# Minibinder variants against a Marinobacter protein-tyrosine-phosphatase

Target, a protein-tyrosine-phosphatase from an unclassified Marinobacter: MGAYRHYQGVTPGAGQRVVFICSGNICRSPLAEYYARSLGLEAGSCGLDCGVGFPADPRVVQYGRQVNLNLDAHQTKRADEFPFRPDDLIVVMEPKHVRKFHQQVGTKHKIVLAGLCCPEPFPYLHDPYNCSPQYFARCEALVMSSVRGLCAKN

Starting 69-residue binder: NPMIKKIIKKLDQIIKDNFAPILDLRDIARELKESENPLSKDVRKIAADILTTSEKIDKVIEKLEKELQ

This is the structural model for those sequences.
Amino acid sequence: MGAYRHYQGVTPGAGQRVVFICSGNICRSPLAEYYARSLGLEAGSCGLDCGVGFPADPRVVQYGRQVNLNLDAHQTKRADEFPFRPDDLIVVMEPKHVRKFHQQVGTKHKIVLAGLCCPEPFPYLHDPYNCSPQYFARCEALVMSSVRGLCAKN
Amino acid sequence: NPMIKKIIKKLDQIIKDNFAPILDLRDIARELKESENPLSKDVRKIAADILTTSEKIDKVIEKLEKELQ
Repeated sequence: MGAYRHYQGVTPGAGQRVVFICSGNICRSPLAEYYARSLGLEAGSCGLDCGVGFPADPRVVQYGRQVNLNLDAHQTKRADEFPFRPDDLIVVMEPKHVRKFHQQVGTKHKIVLAGLCCPEPFPYLHDPYNCSPQYFARCEALVMSSVRGLCAKN
Repeated sequence: NPMIKKIIKKLDQIIKDNFAPILDLRDIARELKESENPLSKDVRKIAADILTTSEKIDKVIEKLEKELQ
């Protein structure tokens, strides 16, 4: 928590959309988006370094099924083309994403580090792409935990 | 400068490599606490120290990124 206290989570306001952001928009941010929606939030997601119109990674689709989330409809979107609203709450996965978001989109939005919403704060929700199956599941469970924390009252 | 970009990538990989050790130590601390073993606190502090190291590396990356501007 220490070095990144500025990016501590806040509960989204009534009607406030949450936009989850990672690099590829295939592993971390799609899972967060779909889980947040299953919890009643208005949510979207996009990527800082991705193409447009690609599906979520098959492993996160499979993980989603195990936790009753259907990610089949997901298509990647680029952050620099995403239709942000002025009051969107931006949720990034790593501190470097804050810097990249500022470069591509600007500095007007409130930004939260997802991992600081976890019961044991961890500011780095790293890309699970090349992780073993065991660590892939741990990474995705942390993403789910961060979304629960974001939605927690107060 | 392509050398600075390569250095940033190497430093970012070290931060990524610290991910599993921190989580494993936190799991161990949780198991120790469930057994009411007071060394849980010592192990949790070790995990926190590794996280602090990653945060220091990230600050170096941030400064190197400014040199590319």

All structures, and every judgment of how a mutation affects binding, are computed rather than measured.

## 1. D58R, E62T, E65Q

In binder helix 2, D58 and E65 form salt bridges with target R99, E62 rests against it, and D58 also hydrogen-bonds to target Y4. Predicted binding is far weaker than for the starting design, which remains the current lead. No reliable complex emerges, plausibly because a positive charge replaces the acidic patch facing R99.

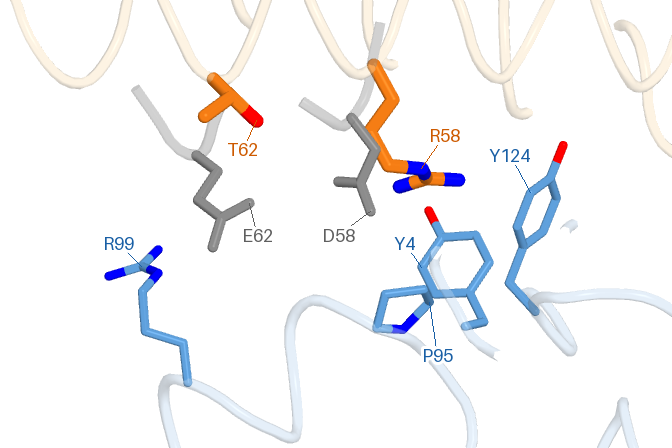
D58R and E62T near target Y4, R99 and Y124, with old side chains gray, new ones orange and target residues blue. Only one of the repeated predictions is pictured each time, with dashes for its possible hydrogen bonds; the description keeps to bonds found in a majority of the models.

## 2. R26F, L51F, E55V

R26 in helix 1 hydrogen-bonds to the backbone of target E120 and P121. In helix 2, L51 lies against target F122, P123 and Y124, and E55 against Y4. The variant scores far below the current lead, and its placement is uncertain. Phenylalanine cannot supply arginine's hydrogen bonds, one possible cause.

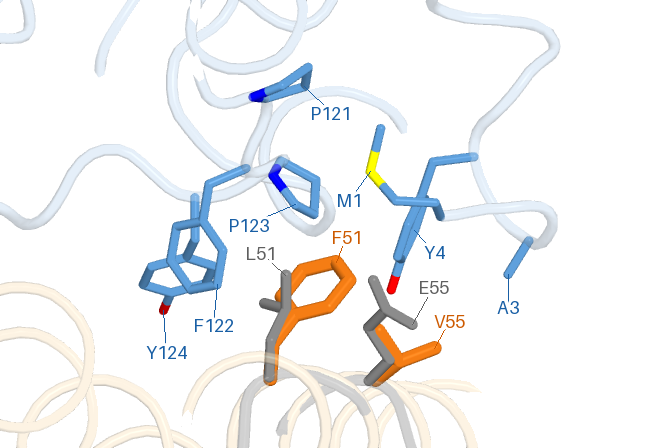
L51F and E55V near target Y4, F122, P123 and Y124.

## 3. L23F, R30Q, S54Y

Binder L23, in helix 1, contacts target F122, R138 and L142, while R30 pairs with target E120 and S54 touches Y124. This combination comes out far behind in the prediction. Without a dependable model of the complex, added bulk and the missing charge cannot be separated as causes.

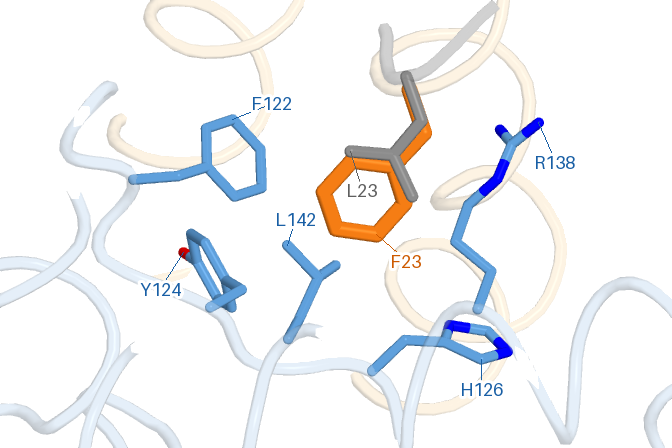
L23F near target F122, R138 and L142.

## 4. F19D, A20E, R44Q

In helix 1, F19 sits against target F122, H126, C139 and L142, and A20 against Y135. R44 in helix 2 pairs with target E120. Predicted affinity increases, and the variant becomes the current lead. D19 keeps the F122 contact and hydrogen-bonds to H126, E20 stays against Y135, and Q44 has no steady partner. Binder D12 also no longer lies near the like charge of target E94. A polar partner may suit H126, although no mutation is tested alone.

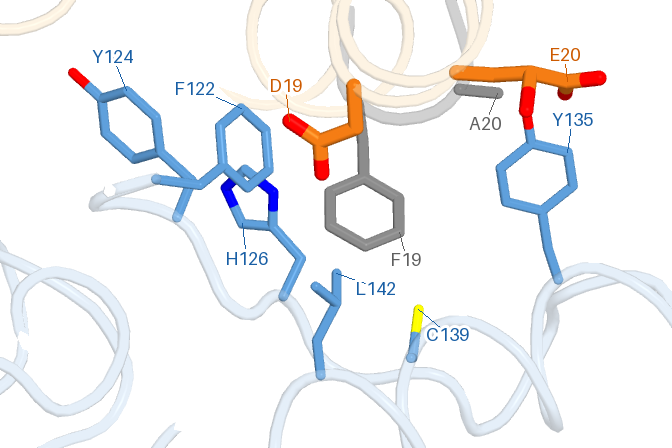
F19D and A20E near target F122, H126 and Y135.

## 5. D12N, K16R, D24E

Along helix 1, D12 and D24 form salt bridges with target K96 and R138, while K16 touches H126 and hydrogen-bonds to the D127 backbone. Predicted binding is essentially unchanged, so the current lead stands. N12 only grazes K96, R16 retains just the H126 contact, and E24 makes no lasting contact. The lost polar links therefore seem dispensable.

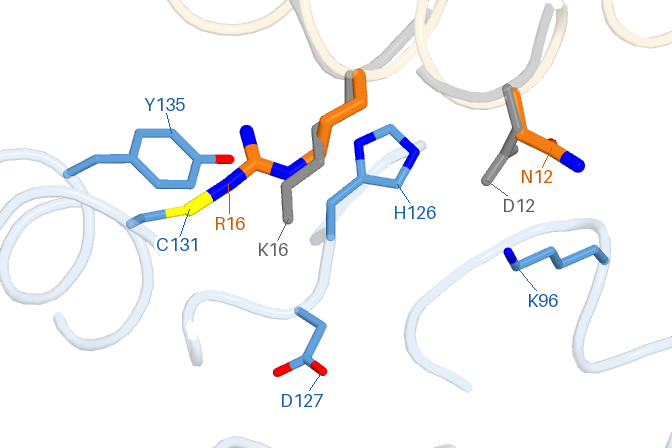
K16R and D12N near target K96, H126 and D127.

## 6. L23I, L51Q, E55D

Binder L23 and L51 both touch target F122, and E55 contacts Y4 and Y124 and hydrogen-bonds to the M1 backbone. The modelled interaction gets much weaker. The binder shifts, bringing I23 to target H126 and Y135, while Q51 hydrogen-bonds to H126 and D55 to Y124. These bonds apparently cannot repay the disturbed hydrophobic packing.

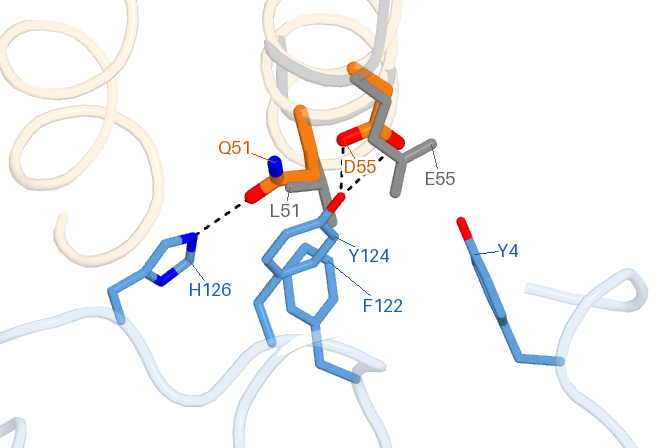
L51Q and E55D near target F122, Y124 and H126, with the old binder laid onto the new pose.

## 7. L23N, E55L, E65Y

Binder L23 meets target F122, R138 and L142, E55 lies by M1, Y4 and Y124, and E65 pairs with R99. Predicted affinity decreases sharply, and no trustworthy binding arrangement is found. A polar amide probably suits the hydrophobic site at 23 poorly, and tyrosine cannot form the R99 salt bridge.

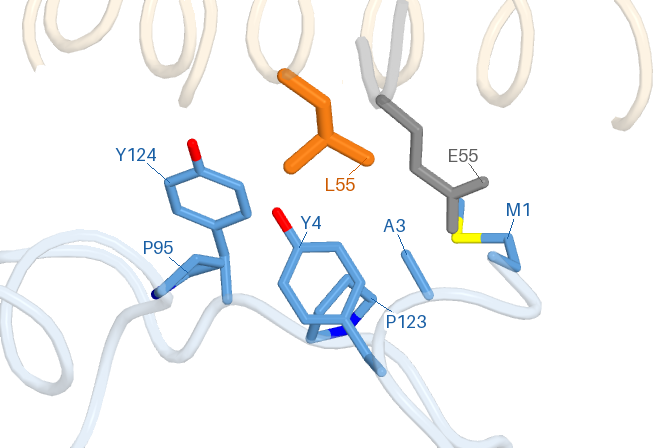
E55L near target M1, Y4 and Y124.

## 8. E20N, D24P, E55P

Binder E20 touches target Y135, D24 pairs with R138, and E55 reaches M1, Y4 and Y124. In the prediction, the variant falls far behind. N20 hardly reaches Y135, P24 has no stable partner, P55 touches A3 and Y4, and binder L51 loses Y124. Proline lacks the backbone NH that helices use, so both helices may be strained.

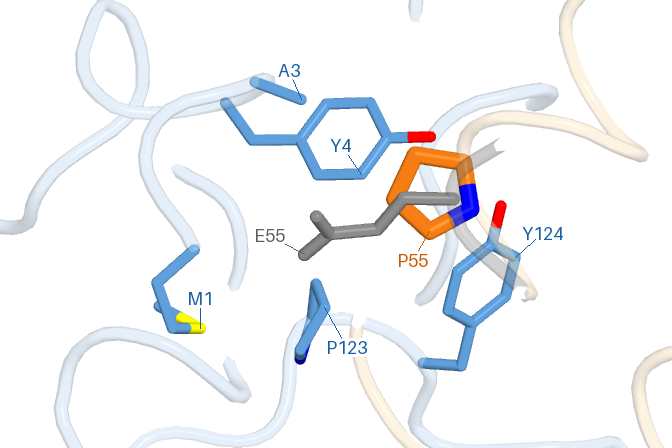
E55P near target A3, Y4 and Y124.

## 9. E20M, L51W

Binder E20 rests on target Y135, and L51 on M1, F122, P123 and Y124. The variant scores below the current lead. M20 preserves the Y135 contact, but W51 keeps only M1 and P123. Tryptophan may be too large to settle against the target's aromatic rings as leucine does.

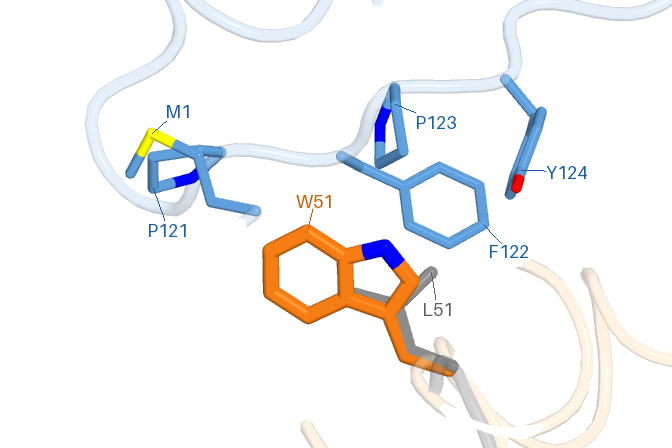
L51W near target M1, F122, P123 and Y124.

## 10. K16A, L23I, E65R

Binder K16 contacts target H126 and D127, L23 spans F122, R138 and L142, and E65 pairs with R99. Predicted binding is much weaker. A16 still touches H126, but I23 retains only R138, and R65 places a positive charge beside R99, which binder E62 no longer touches. Lost packing and repulsion probably both contribute.

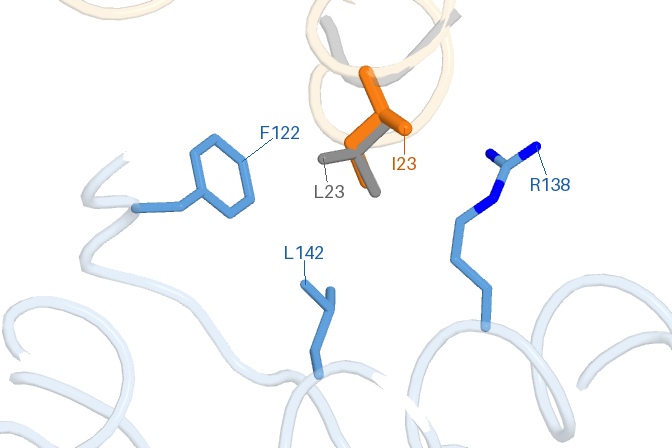
L23I near target F122, R138 and L142.

## 11. I15S, K16Y, D58I

In helix 1, I15 lies against target Y124 and K16 against H126, while D58 in helix 2 links Y4 and R99. The modelled interaction weakens greatly. S15 hydrogen-bonds to H126, Y16 touches H126 and C131, and I58 meets Y124. Losing the links from position 58 to Y4 and R99 is a likely cost, as is shrinking the hydrophobic side chain at 15.

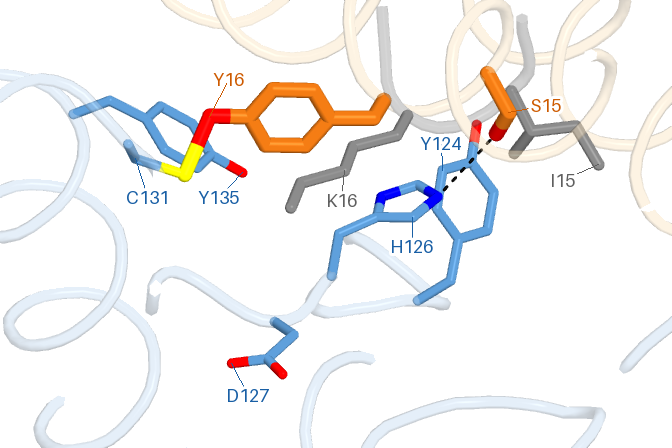
K16Y and I15S near target Y124, H126 and C131.

## 12. K16P, D19N

Binder K16 contacts target H126 and the D127 backbone, and D19 touches F122 and hydrogen-bonds to H126. The variant is about level with the current lead in the prediction and is not carried forward. P16 still touches H126, N19 keeps F122 and bonds to the Y124 backbone, and binder E20 gains a salt bridge with R138. A charge at 19 appears optional.

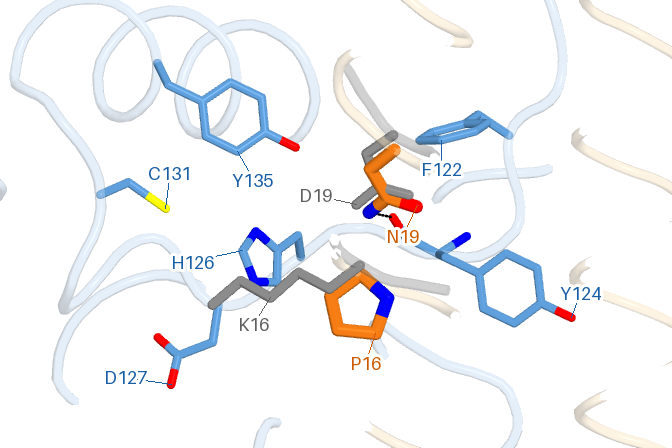
D19N and K16P near target F122, Y124 and H126.

## 13. E34K, E55N

E34 in helix 1 has no steady target contact, whereas E55 touches target Y4 and Y124 and bonds to the M1 backbone. The variant comes out ahead in the prediction and becomes the current lead. N55 contacts A3 and Y4 and hydrogen-bonds to Y124 through side chain and backbone, and binder S54 gains a backbone bond to Y124. This network is the likeliest explanation, though K34, still without a partner, could contribute through charge.

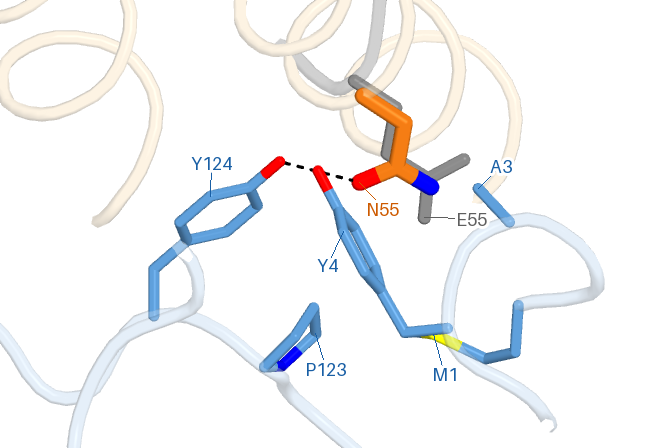
E55N near target A3, Y4 and Y124.

## 14. K10R, L23F, E67M

K10 in helix 1 and E67 in helix 2 make no persistent target contact, while L23 touches target F122, R138 and L142. Predicted binding is stronger, giving a new current lead. R10 and M67 remain unengaged. F23 keeps leucine's partners and adds Y135, which binder D19 now also touches, although D24 loses its R138 salt bridge. The ring probably fills this site better. If so, variant 3, which also carries L23F, suffers from its other mutations or its different background.

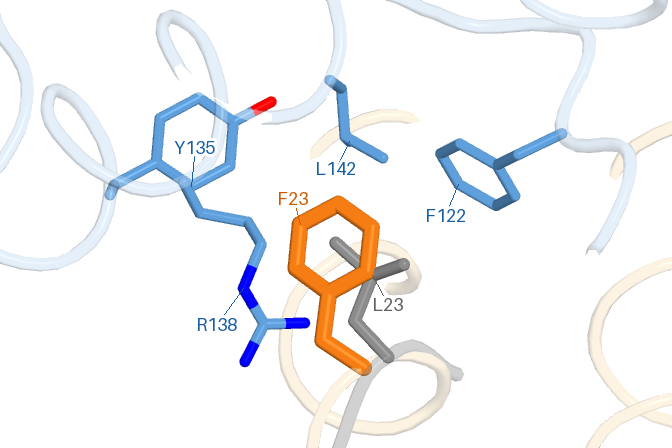
L23F near target F122, Y135, R138 and L142.

## 15. K16H, R26Y, Q69A

Binder K16 contacts target H126 and D127, R26 bonds to the E120 and P121 backbone, and the terminal Q69 brushes Q103. Predicted affinity drops steeply, and the binder cannot be placed with confidence. Because position 16 tolerates arginine and proline, suspicion falls on the loss of R26, as in variant 2.

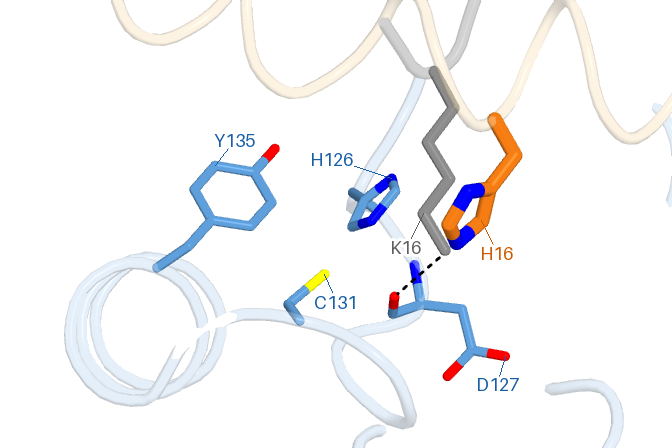
K16H near target H126 and D127.

## 16. D19Q, Q44H, K59A

Binder D19 touches target F122 and hydrogen-bonds to H126 and Y135. In helix 2, Q44 and K59 only skim target E120 and A3. The variant scores far below the current lead. Q19 touches F122 and H126 without those hydrogen bonds, H44 stays marginal, and A59 loses contact. Glutamine may be too long for the bonding that aspartate and asparagine achieve.

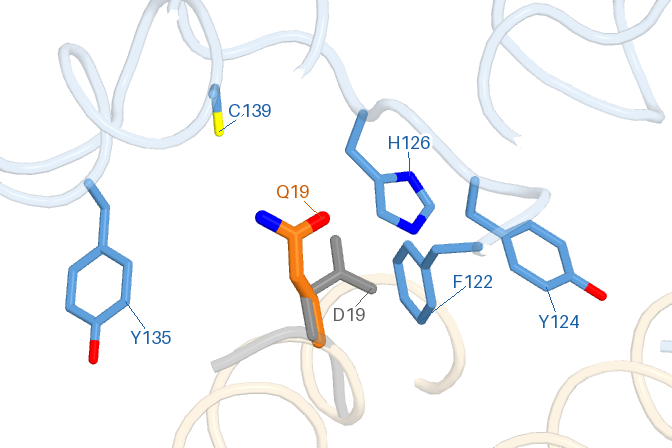
D19Q near target F122, H126 and Y135.

## 17. K6E, D19S, N55E

K6 in helix 1 has no regular target partner, D19 bonds to target H126 and Y135, and N55 to Y124. The modelled interaction gets weaker, and the current lead is retained. E6 remains unengaged, S19 keeps F122 and H126 but loses Y135, and E55 touches only A3 and Y4. Binder E20 also leaves Y135. The weakened hold on both tyrosines probably explains the decline.

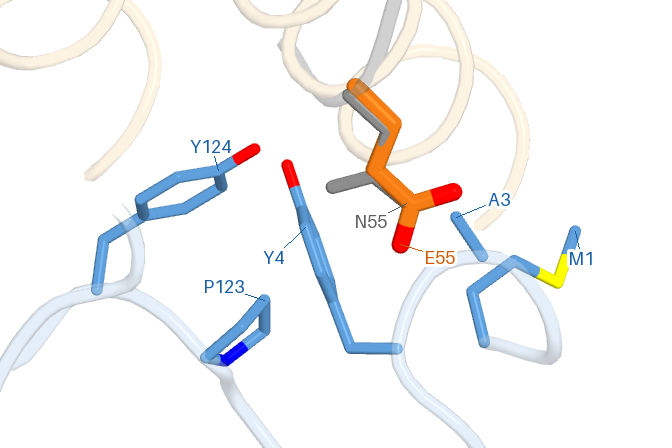
N55E near target A3, Y4 and Y124.

## What the predictions favor

The best design is variant 14, which carries K10R, F19D, A20E, L23F, E34K, R44Q, E55N and E67M. Its interface is confidently modelled, and its predicted binding is far stronger than that of the starting design.

Final sequence: NPMIKKIIKRLDQIIKDNDEPIFDLRDIARELKKSENPLSKDVQKIAADILTTSNKIDKVIEKLEKMLQ

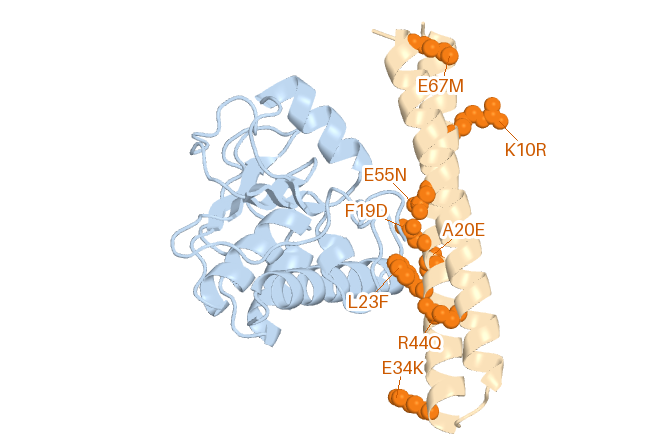
The final complex, with the target pale blue, the binder pale orange and side chains that differ from the start as orange spheres.

The predictions favor hydrophobic cover for target F122 and Y124, supplied by binder I15, I22 and L51, with phenylalanine at 23 extending to Y135, R138 and L142. Short polar side chains complement this packing: aspartate at 19 for target H126 and Y135 (asparagine also seems tolerated), and asparagine at 55 for Y124. At the edges, the favored design keeps R26 for the target's E120 and P121 backbone, and acidic residues at 58, 62 and 65 for R99. Binder positions 12, 16 and 24 appear more forgiving.

Changes to avoid, on these predictions, are positive charge facing target R99, aromatic residues at binder position 26, isoleucine or asparagine at 23, glutamine at 19, bulky or polar replacements for L51, and prolines at 24 and 55. Every variant combines mutations, so each preference for a single position is an inference.